Mutating a minibinder against a Lysinibacillus amidase

The target is N-acetylmuramoyl-L-alanine amidase from Lysinibacillus, possibly a single domain of it.

Target sequence: MRALSAAKYVIAHESGNPKNCGPNALENEIAYMNRNKANAFTSHWVGGGGRIQVAPVNRVQYGCGHIGNPLSYAQVEWARTNDKEQFKKDYAAYIWLLRKLAKVAGIPISLDGSGNGIRSHRWITNNLSGTTHLDPYAYLQSMGITEAQFKQDIKNGLNEKGLNNGSI

Starting minibinder: MLDALIARFPNYELFIDDDGREAIQFDGDLMRAVARFLLDLTADPDGPDYELVAVKMPDGTERVRVYELDN

All structures here are computer models, and every effect on binding is predicted from them rather than measured.

The first step is D49T. The binder's D49 sits in a loop and forms salt bridges with the target's R51 and K100. The predicted effect on binding is strongly negative, and the starting design stays. The variant has no reliable docked position. Threonine is uncharged, so the likely cost is the lost attraction to those basic side chains.

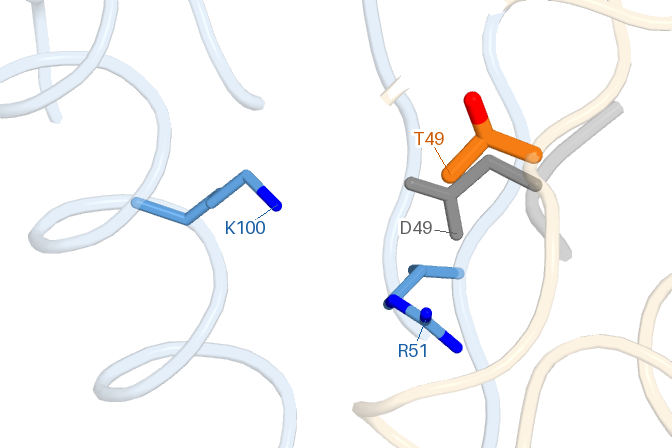
D49T beside the target's R51 and K100, with the old side chain in gray, the new one in orange and target residues in blue. Only one of the repeated predictions is pictured each time, with dashes for its possible hydrogen bonds; the text counts only contacts that most of the models share.

The next step pairs R32Y with L52R. R32, in the binder's second helix, lies against the target's E27 and N28, hydrogen-bonds to N28 and sits near the like-charged R35. L52, in the binder's third strand, touches the target's I52 and shares backbone hydrogen bonding with Q53. With these mutations, the modelled hold on the target is about unchanged, and neither is kept. Y32 retains the E27 and N28 contacts and adds the target's N24, while R52 keeps the backbone pairing but leaves I52. A few contacts disappear elsewhere, so gains and losses may cancel.

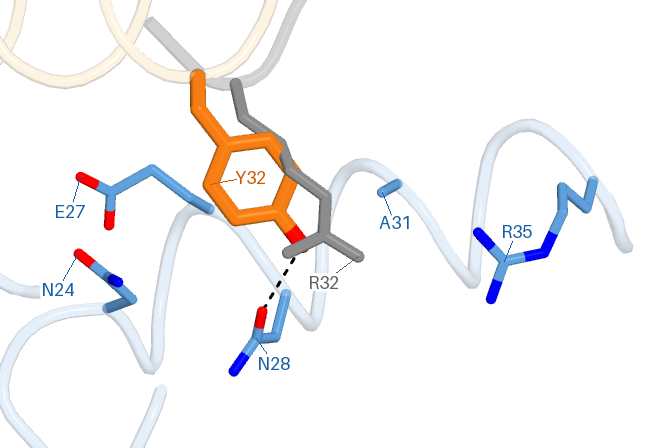
R32Y with the target's N24, E27, N28, A31 and R35.

A35Y and P48Q come next. The binder's A35, in the second helix, grazes the target's E27, I30 and I52, and its loop residue P48 grazes the target's R51. Adding the pair greatly loosens the predicted grip, and both are dropped. No convincing complex emerges. Tyrosine may be too large for the space under the helix, but losing the rigid proline could also matter.

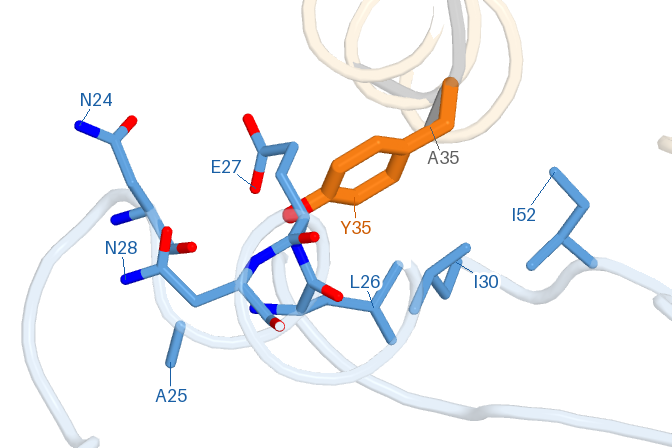
A35Y laid onto the earlier design's pose, with target residues including L26, E27, I30 and I52.

L38Y changes a leucine in the binder's second helix that rests on the target's I52. Predicted binding is far worse than that of the best design so far, so leucine stays. The model cannot place this variant with confidence. A rigid ring with a polar tip probably fits against isoleucine less well than leucine's branched hydrocarbon does.

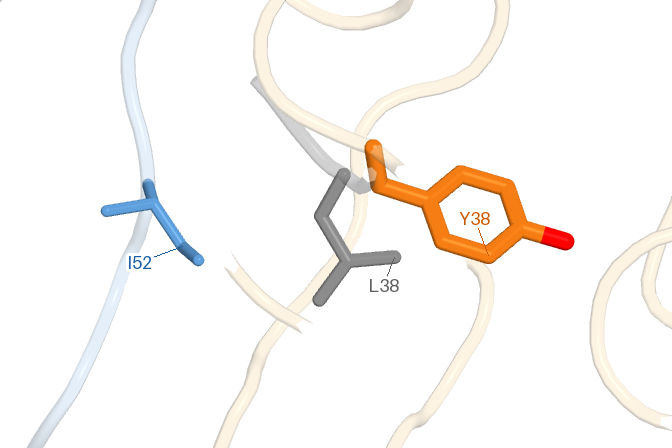
L38Y next to the target's I52.

The following step combines L39Y and L69Y. The binder's L39, in the same helix, nestles against the target's L26, G50, R51 and I52, while L69, in a loop near the binder's end, touches the target's Q53. The binder is now expected to hold on far more loosely, and the pair is discarded. Its position on the target is uncertain. A tyrosine hydroxyl could be hard to accommodate at 39, though either mutation might be responsible.

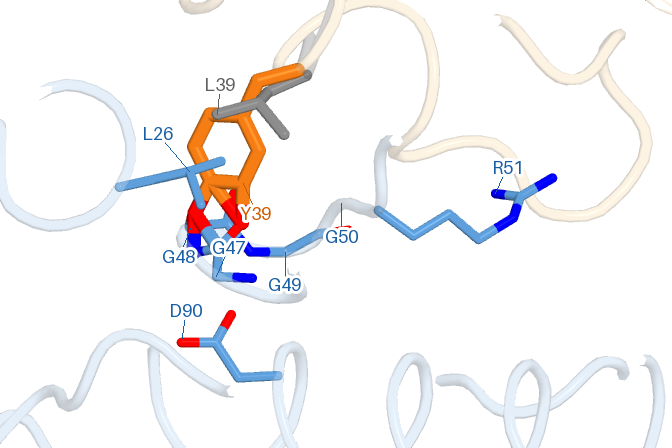
L39Y with the target's L26, G47 through R51, and D90.

L38A shortens the binder leucine that rests on the target's I52. The variant loses predicted affinity and is set aside. Alanine hardly reaches I52, and the binder's R32 also stops packing against the target's N28. Together with the tyrosine result, this suggests that position 38 needs both the reach and the shape of leucine.

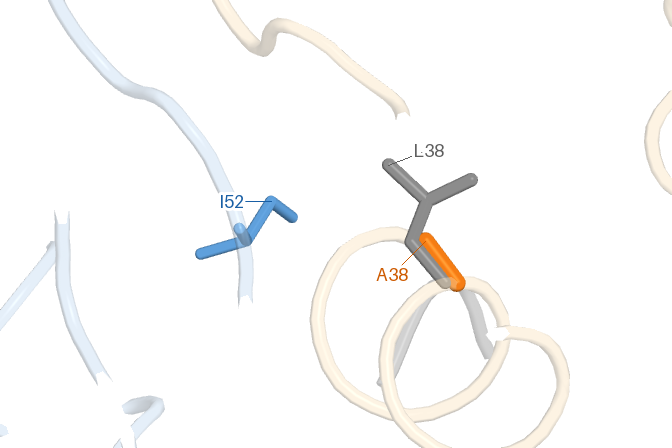
L38A next to the target's I52.

L38M is then tried with G47Y. Besides changing the binder's contact with the target's I52, this replaces a loop glycine that only brushes the target's R51. The computed effect on binding is strongly negative, and neither mutation survives. There is no dependable model of the complex. Methionine may fit less snugly than leucine, or tyrosine may disturb the loop, and this step cannot separate the two.

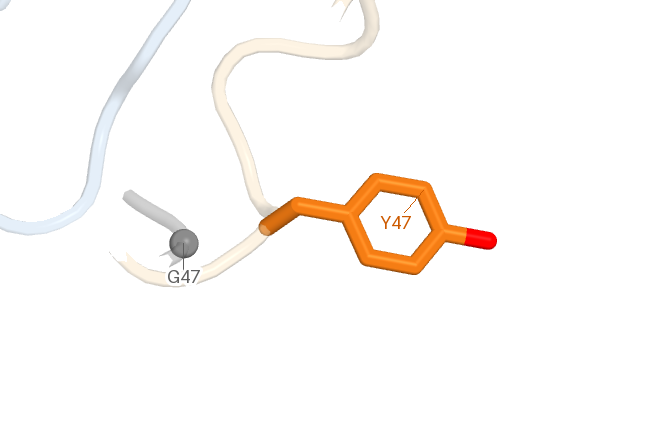
G47Y on the binder, with no target residue close enough to be drawn.

D49Q revisits the binder aspartate that pairs with the target's R51 and K100. With glutamine there, the predicted hold loosens, so aspartate remains. Again the binder finds no clear placement. Glutamine can form hydrogen bonds but, like threonine, has no charge, which supports the idea that this site wants an acidic group.

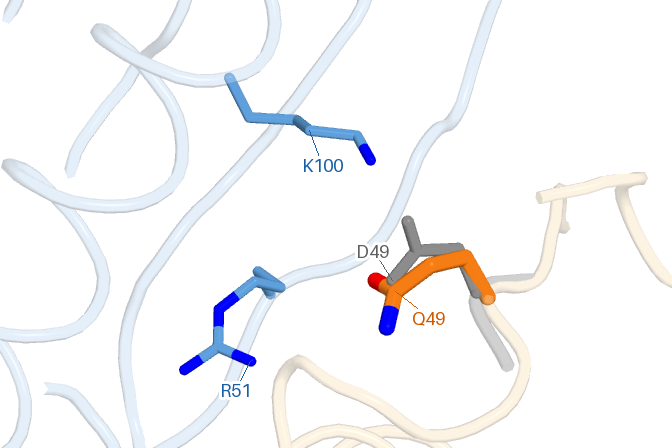
D49Q beside the target's R51 and K100.

L39F alters the binder leucine lying against the target's L26, G50, R51 and I52. It leaves the modelled grip about where it was and is not adopted. The ring keeps those neighbors and also reaches the target's I30, W45 and V46. However, the binder's R32 no longer packs against N28, and its R36 and P45 lose hydrogen bonds to the target's G48 and R51, respectively. The extra bulk seems to gain contact locally at the expense of the surrounding fit.

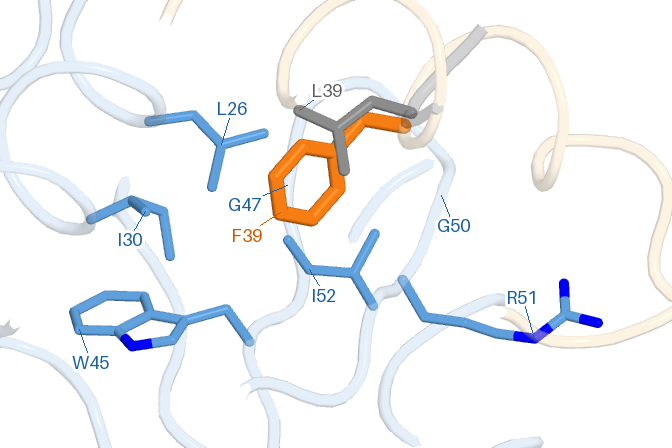
L39F among target residues including L26, I30, W45 and I52.

M31A trims a methionine in the binder's second helix that lies against the target's A31 and N34. Binding is predicted to be worse than for the best design so far, and methionine is retained. Alanine makes no lasting contact with the target, so the long side chain is probably needed to span the gap to the target's helix.

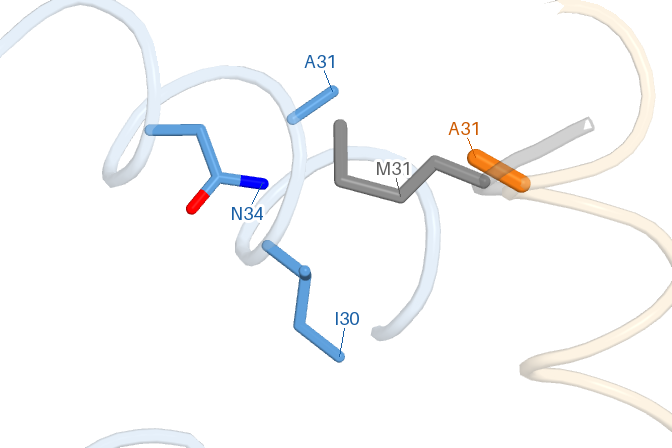
M31A facing the target's I30, A31 and N34.

The next step joins M31N with A43L. The binder's M31 touches the target's A31 and N34, and A43, farther along the same helix, skims the target's G49 and G50. After these mutations the binder is expected to hold on much more loosely, and both are rejected. No trustworthy arrangement is found. Asparagine, like alanine, may lack methionine's nonpolar reach, while leucine may crowd the target's glycine loop. Either could account for the result.

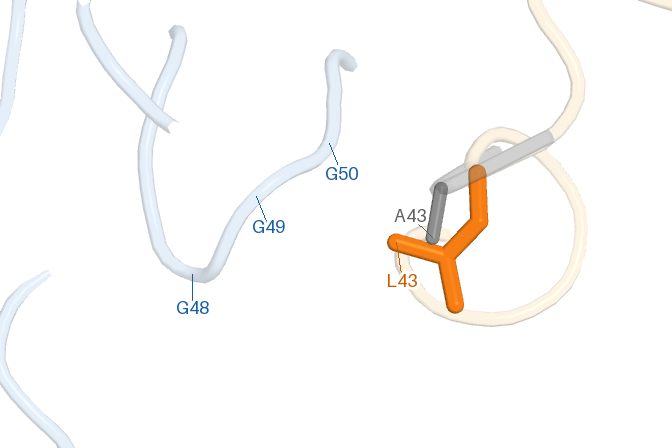
A43L near the target's G48, G49 and G50.

G47A and E51M follow. The binder's loop residue G47 lightly touches the target's R51, and its E51, in the third strand, lies against the target's Q53. This variant gains predicted affinity and becomes the best design so far, with both mutations carried forward. The backbone of A47 hydrogen-bonds to the target's R51, while the binder's P45 loses its own bond to that residue. M51 keeps Q53 and extends over the target's V54 and A55. Methionine plausibly suits that nonpolar stretch better than glutamate, and alanine may steady the loop, but neither is tested alone.

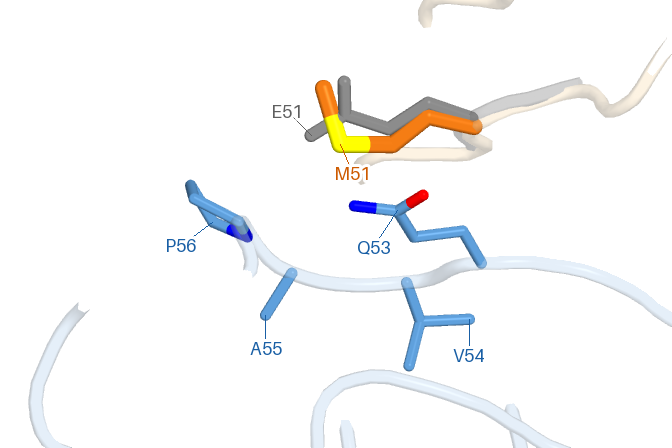
E51M with the target's Q53, V54, A55 and P56.

R36Y is made on this new background. The binder's R36, in the second helix, packs against the target's E27, forms a salt bridge with it and hydrogen-bonds to the backbone of the target's G48. The predicted effect on binding is strongly negative, so arginine stays. The variant does not settle into a credible complex. Tyrosine lacks both the positive charge and the flexible reach that probably let arginine serve these partners together.

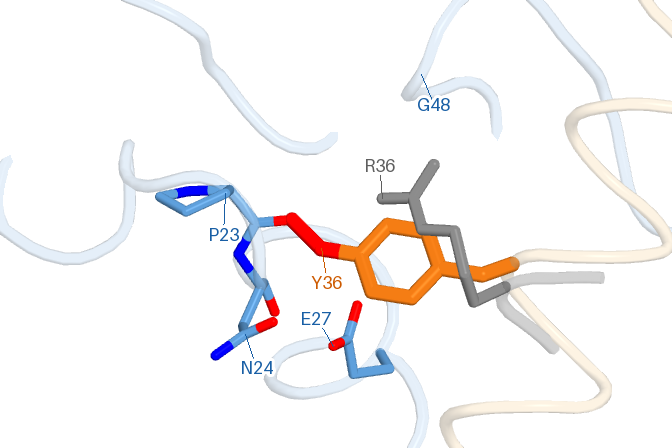
R36Y with the target's P23, N24, E27 and G48.

Y50K changes a residue in the binder's third strand whose backbone hydrogen-bonds to the backbone of the target's Q53. The modelled hold loosens greatly, and the mutation is dropped. K50 only grazes Q53 and the backbone bond is gone, although the binder's M51 picks up the target's P56. The contacts do not show why a side-chain swap breaks a backbone bond; perhaps tyrosine helps keep the strand in position.

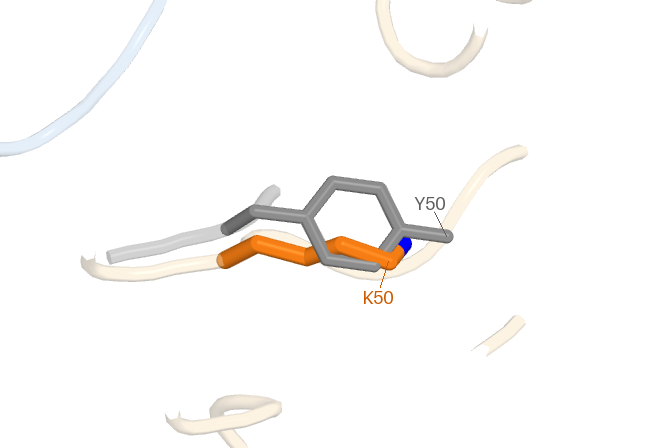
Y50K on the binder, with no target residue near enough to be shown.

A35V enlarges the alanine in the binder's second helix that now just brushes the target's E27 and I52. Adding it to the best design so far improves the predicted grip, and it is carried forward. Valine packs against the target's E27 and I30, and the binder's L52 regains contact with I52. The binder's R32 is no longer close to the target's like-charged R35, though its E62 loses a hydrogen bond to N34. Valine appears to fill a small gap that the much larger tyrosine may have overfilled.

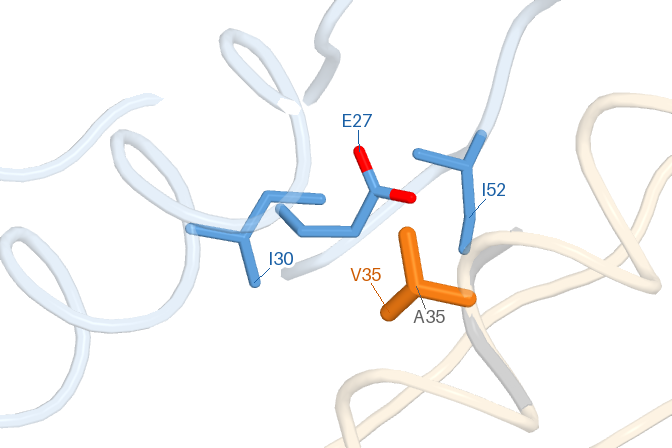
A35V with the target's E27, I30 and I52.

L39A shortens the binder leucine that contacts the target's L26, G50, R51 and I52. Predicted binding is better than that of the best design so far, and the mutation is kept. A39 only skims the target's L26, I52 and the glycines from G47 to G50, but the binder's V35 now reaches L26 and I52 as well. The binder's L52 leaves I52, and its R32 is again near the target's R35. Removing bulk may let the helix settle so that valine takes over some of leucine's packing. That fits the lack of gain from aromatic rings here, although alanine is tested only with V35 present.

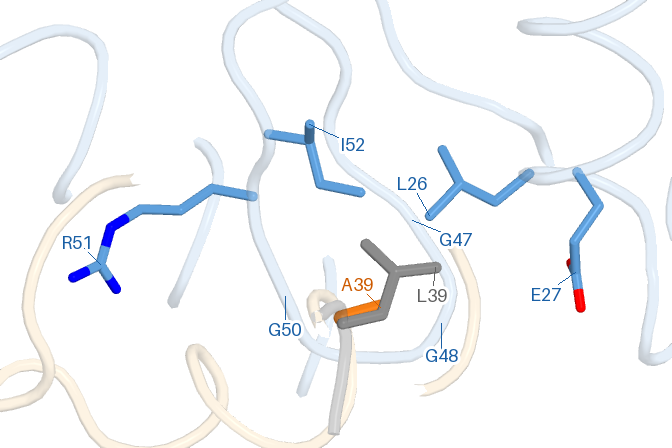
L39A among target residues including L26, G48, G50 and I52.

The best design overall carries A35V, L39A, G47A and E51M. It has a confidently modelled interface and is predicted to bind far better than the starting design.

Final sequence: MLDALIARFPNYELFIDDDGREAIQFDGDLMRAVVRFLADLTADPDAPDYMLVAVKMPDGTERVRVYELDN

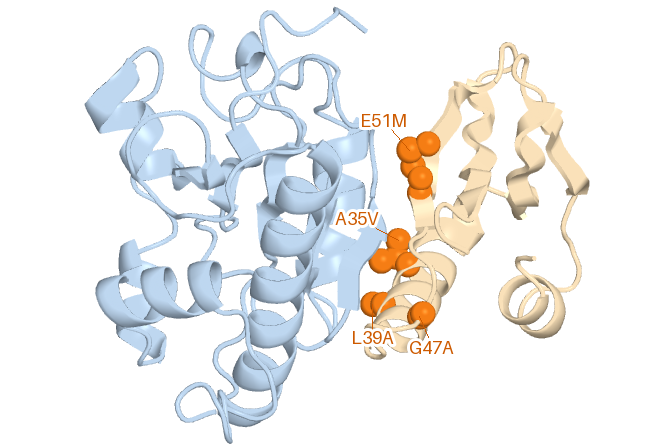
The final complex, with the target in pale blue, the binder in pale orange and the side chains that differ from the start as orange spheres.

The predictions favor a binder whose helix fits closely over the target's L26, I30 and I52. That means a small branched side chain at binder position 35, leucine at 38 and, alongside V35, a small residue at 39. Methionine at 31 supplies the reach to the target's A31. Around this patch, the models favor complementary charges: arginine at binder position 36 for the target's E27, and aspartate at 49 for its R51 and K100.

The binder's third strand carries the other side of the predicted interface, with the backbones of Y50 and L52 paired to the target's Q53. Tyrosine is preferred to lysine at 50, and methionine at 51 is favored together with alanine at 47. The predictions argue against removing the charge at binder position 36 or 49, shortening 31 or 38, or placing tyrosine at 38. Large side chains at 35, 39, 43 and 47 bring no predicted gain, though most were tried only alongside another mutation.